Interviewer: The starting design is a 69-residue minibinder against RsmD, a 16S rRNA methyltransferase from Cyanophyceae.

Target sequence: MSIRIYGNRLLQTVPGLATRPTPARVRESVFNILQDRIQGSRWLDLCSGAGTMGAEALCRGAIEVVGIENSRAACRVIRANWEKVVLNLHPQPTFRLIQADVRQTIQRDKLLGIFDIIYFDPPYSAGLYDTVIPGLVPWLDPEGILMVEHRSSEPLQTHCNPLSVNKTYVYGTTSLTCFSPNAPQ

Starting design: MSEEEFERELKELLKKFEELSKKMKDKKSVEKGLAIYNWKLERAETSEEREVILENMKYFYKKLERRVQ

How does it sit?

Designer: Its second helix lays Ile36, Tyr37 and Trp39 against a proline-rich target surface that includes Pro142, Pro162 and Pro181. Its third helix sets Phe60 against Pro142, while Lys63 and Arg67 form salt bridges with an acidic patch, the target's Asp116, Asp141 and Glu143. All structures and outcomes here are computed predictions, not measurements.

Interviewer: The first step swaps the binder's isoleucine 36 to phenylalanine and phenylalanine 60 to tyrosine. What happens?

Designer: It ranks higher and becomes the baseline. Phe36 keeps the target's Pro142 and trades Pro181 and Asn182 for Ile114, Pro138 and Pro184, nonpolar partners suited to an aromatic ring. Tyr60 adds a contact with the target's Asp141. Either swap could be responsible.

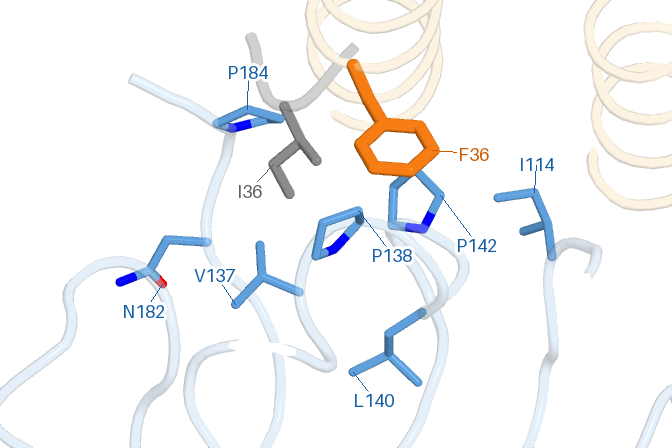
Isoleucine 36 to phenylalanine near Ile114, Pro138 and Pro142, with the old side chain gray, the new one orange and target residues blue. In every panel, a dashed line is a polar contact in that particular model; some don't hold up in repeat predictions, and the text doesn't count them.

Interviewer: What about glutamate 49 to arginine with arginine 67 to lysine?

Designer: Predicted binding is much weaker. Position 49 leaves the target's Lys110 for a salt bridge with Asp109, and Lys67 still pairs with Glu143. The binder's Phe36 changes some partners, but the contacts don't explain so large a drop.

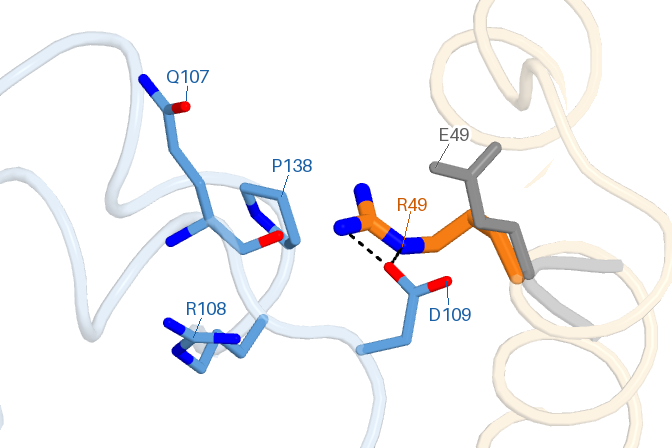
Glutamate 49 to arginine near the target's Asp109, with the old binder laid onto the new pose.

Interviewer: And glutamate 49 to arginine with arginine 67 to glutamine?

Designer: That ranks far lower than the baseline. Arg49 again pairs with the target's Asp109, but Gln67 loses the bridge to Glu143 and the binder shifts. Arg49 is a suspect in both steps, though it is never tested alone.

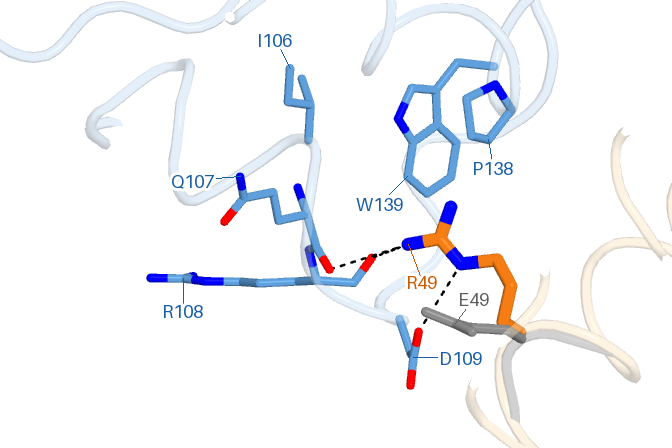
Glutamate 49 to arginine near the target's Gln107, Asp109 and Pro138, with the old binder laid onto the new pose.

Interviewer: Next come lysine 40 to methionine, lysine 63 to histidine and arginine 67 to tyrosine.

Designer: Predicted binding is reduced. In a shifted pose, Met40 rests on the target's Val137 and Pro138. His63 makes hydrogen bonds where lysine made salt bridges, and Tyr67 finds no lasting partner. Removing positive charge opposite the acidic patch is a plausible cost.

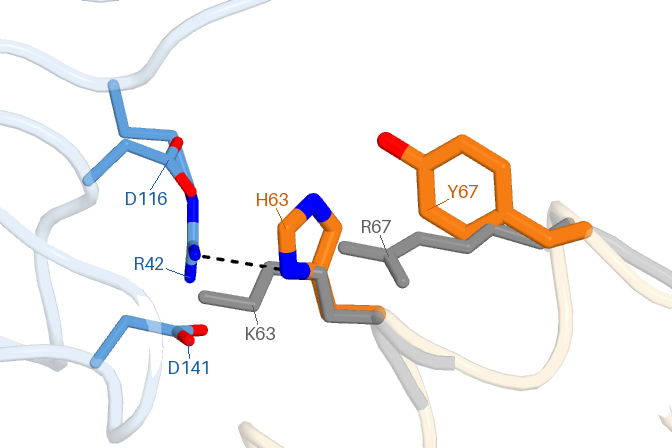
Lysine 63 to histidine and arginine 67 to tyrosine near the target's Arg42, Asp116 and Asp141, with the old binder laid onto the new pose.

Interviewer: How do tyrosine 60 to isoleucine and lysine 63 to histidine fare?

Designer: The pair is far inferior by the score. It removes the ring lying on the target's Pro142 and the charge facing Asp116 and Asp141. The binder can no longer be placed reliably, so its new contacts are unknown.

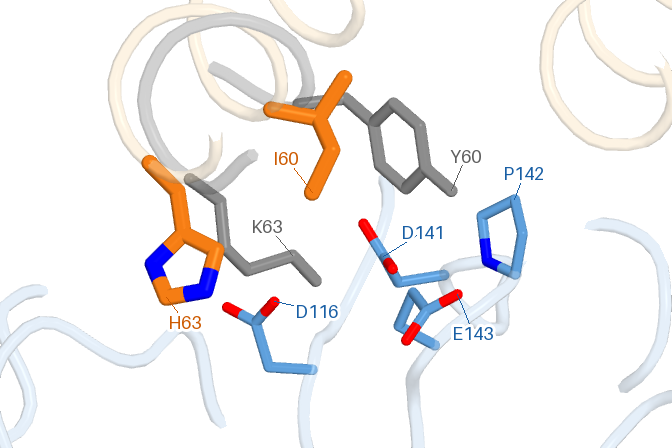
Tyrosine 60 to isoleucine and lysine 63 to histidine, laid onto the earlier pose near the target's Asp116, Asp141 and Pro142.

Interviewer: What does phenylalanine 36 to histidine do alone?

Designer: Predicted binding is greatly reduced. Phe36 touches the target's Ile114, Pro138, Pro142 and Pro184, whereas His36 keeps only Pro142. A smaller, more polar ring seems a poor match for this hydrophobic surface.

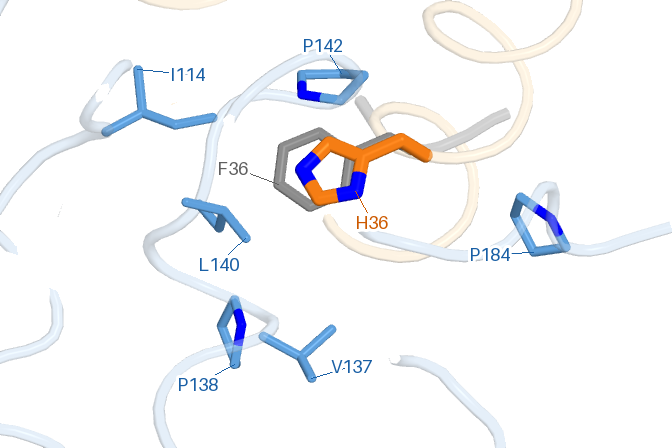
Phenylalanine 36 to histidine among the target's Ile114, Pro138, Pro142 and Pro184.

Interviewer: Take serine 29 to glutamate, lysine 40 to histidine and lysine 63 to tyrosine.

Designer: The variant ranks far lower, with no dependable placement. In the baseline, Ser29 hydrogen-bonds to the target's Glu143, which glutamate might repel, and Lys63 makes salt bridges that tyrosine cannot. Lys40, which bonds to the backbone of the target's Pro138, is replaced too, so the cause stays open.

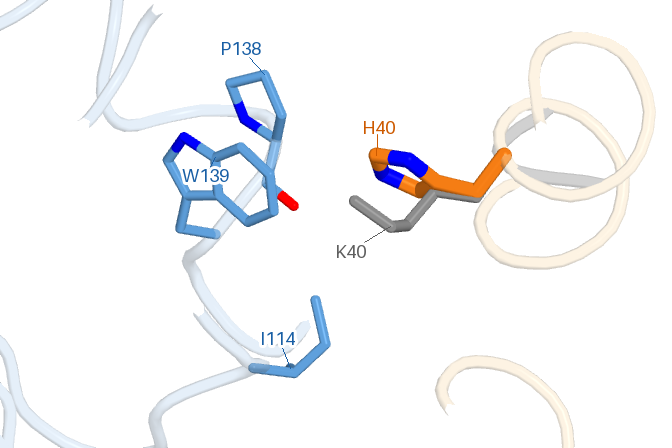
Lysine 40 to histidine, laid onto the earlier pose near the target's Ile114, Pro138 and Trp139.

Interviewer: And tyrosine 60 to isoleucine by itself?

Designer: Predicted binding is much weaker, and the pose is again uncertain, even with Lys63 intact. Tyr60 spreads across the target's Asp141, Pro142 and Glu143, and a short, branched side chain probably cannot replace that flat face.

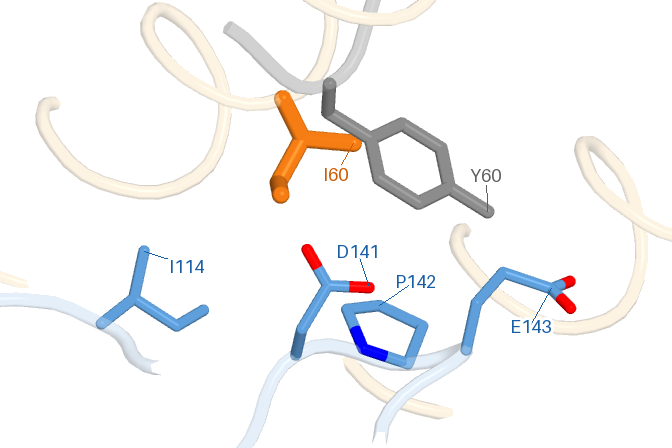
Tyrosine 60 to isoleucine beside the target's Asp141, Pro142 and Glu143.

Interviewer: What follows from phenylalanine 36 to leucine, glutamate 49 to glutamine and tyrosine 60 to phenylalanine?

Designer: The design ranks lower. Leu36 still lies among the target's prolines but loses Ile114 and Pro138, Gln49 moves from Lys110 to Leu111, and Phe60 gives up Asp141. Losing the ring at 36 or the hydroxyl at 60 may matter, but this step cannot separate the swaps.

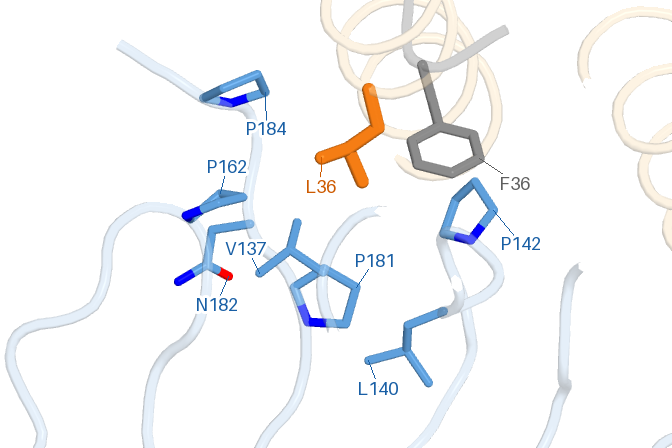
Phenylalanine 36 to leucine among the target's Pro142, Pro162, Pro181 and Pro184.

Interviewer: How about lysine 40 to leucine?

Designer: Predicted binding is much stronger, and this becomes the baseline. Lys40 touches the target's Ile114 and hydrogen-bonds to the Pro138 backbone, while Leu40 simply rests against Pro138. The binder shifts, bringing its Phe36 onto Val137, Pro162 and Pro181. Leucine probably suits this nonpolar spot because it avoids the cost of drawing a charge out of water.

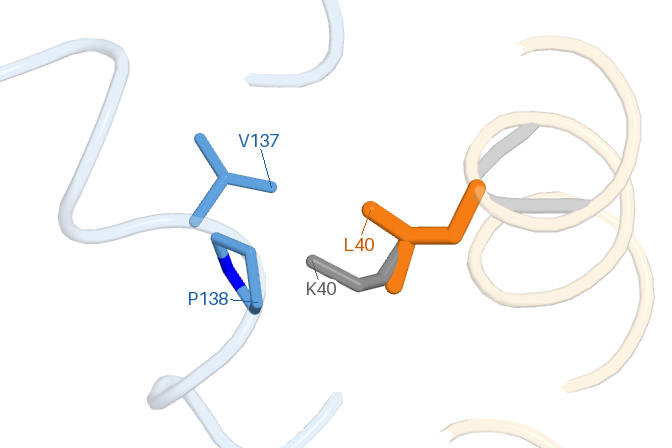
Lysine 40 to leucine beside the target's Val137 and Pro138, with the old binder laid onto the new pose.

Interviewer: Then tyrosine 59 to arginine with lysine 62 to glutamate?

Designer: Predicted binding is essentially unchanged, so the baseline stays. Tyr59 only grazes the target's Arg42, Arg59 holds on to nothing, and position 62 has no stable partner either way. There seems little here to lose.

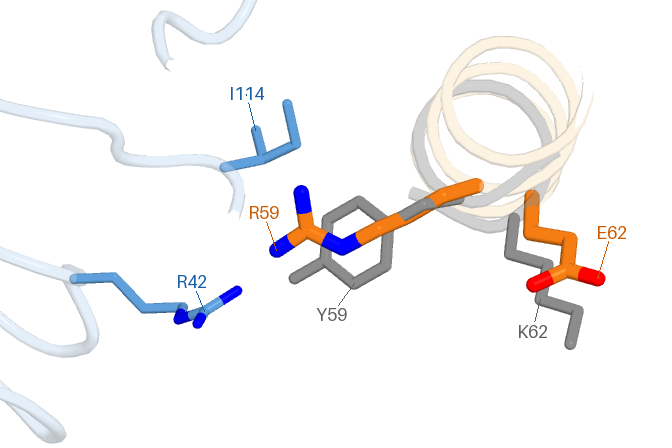
Tyrosine 59 to arginine and lysine 62 to glutamate, with the target's Arg42 and Ile114.

Interviewer: What about serine 29 to proline, lysine 32 to leucine and arginine 43 to asparagine?

Designer: That is superior by the score, and all three carry forward. Pro29 leans on the target's Glu143 where serine made a hydrogen bond. Leu32 keeps Pro184 and exchanges Pro181 for Pro142 and Glu143. Position 43 has no persistent contact before or after. Added nonpolar packing may explain the gain, though no swap is isolated.

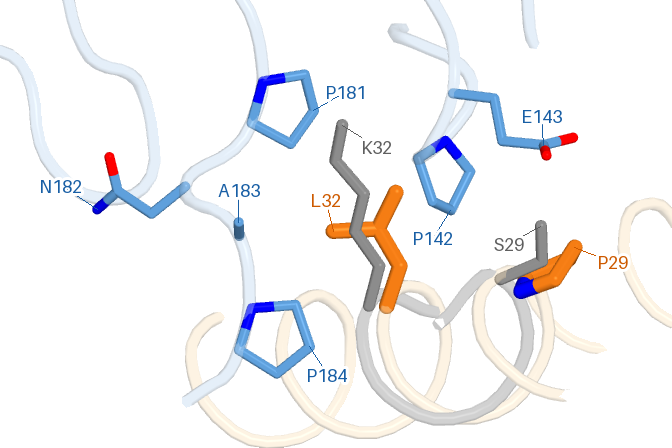
Lysine 32 to leucine and serine 29 to proline near the target's Pro142, Glu143 and Pro184.

Interviewer: Now tryptophan 39 to phenylalanine, leucine 40 to valine and glutamate 48 to glutamine.

Designer: It ranks far lower, and no trustworthy pose emerges. In the baseline, Trp39 covers the target's Asn161 and Pro162, Leu40 covers Val137 and Pro138, and Glu48 has no regular partner. Shrinking two neighbouring side chains may leave that surface poorly filled.

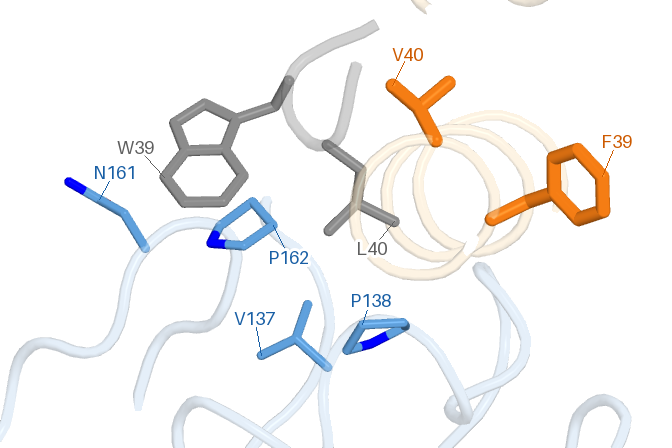
Tryptophan 39 to phenylalanine and leucine 40 to valine, laid onto the earlier pose near the target's Val137, Pro138, Asn161 and Pro162.

Interviewer: And tyrosine 37 to histidine, leucine 40 to lysine and arginine 67 to glutamate?

Designer: Predicted binding is sharply reduced. His37 keeps the contact with the target's Pro142. Lys40 gains a backbone hydrogen bond to Leu140 but returns a charge beside Val137 and Pro138, and Glu67 faces Glu143 with a like charge instead of a salt bridge. Both charge changes are likely contributors.

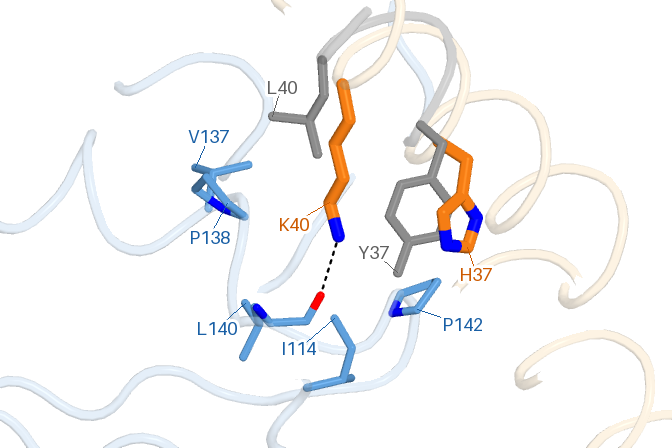
Leucine 40 to lysine and tyrosine 37 to histidine near the target's Val137, Pro138, Leu140 and Pro142.

Interviewer: What of leucine 32 to histidine with tyrosine 60 to tryptophan?

Designer: It ranks about level, and neither swap is kept. His32 retains only the target's Pro184, while Trp60 holds Ile114 and Pro142 but loses Asp141. Position 60 appears to tolerate another aromatic ring, although the two swaps could offset each other.

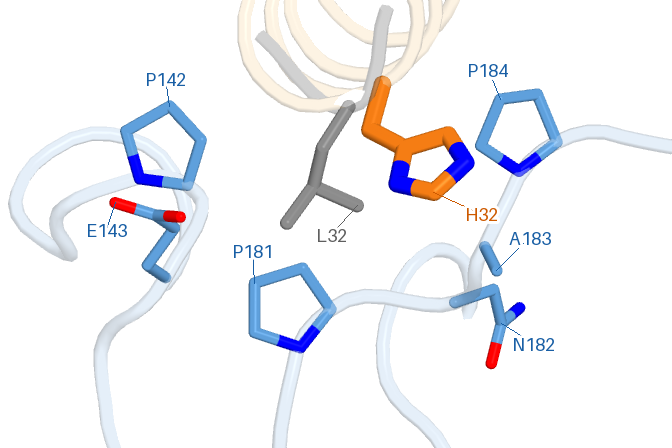
Leucine 32 to histidine near the target's Pro142, Glu143 and Pro184.

Interviewer: Which design is best overall?

Designer: The one carrying Pro29, Leu32, Phe36, Leu40, Asn43 and Tyr60. It ranks far higher than the start, with a confidently predicted interface.

Final design: MSEEEFERELKELLKKFEELSKKMKDKKPVELGLAFYNWLLENAETSEEREVILENMKYYYKKLERRVQ

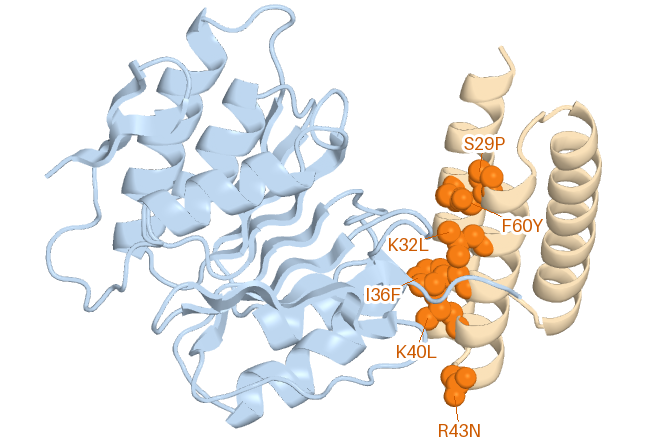
The whole final complex, with the target pale blue, the binder pale orange and side chains that differ from the start as orange spheres.

Interviewer: So what does this target want from a binder?

Designer: The predictions favor a hydrophobic second helix against the target's Val137 and nearby prolines. Single swaps support phenylalanine over histidine at binder position 36 and leucine over lysine at 40, while Pro29, Leu32 and Trp39 have support only from combined swaps. On the third helix, they favor an aromatic ring at 60 over the target's Pro142, and apparently the positive Lys63 and Arg67 facing the acidic patch.

They disfavor a polar ring at 36, a positive charge at 40 and isoleucine at 60. Less certainly, they argue against shrinking 39 and 40 together, placing arginine at 49, and giving up the positive charges at 63 and 67.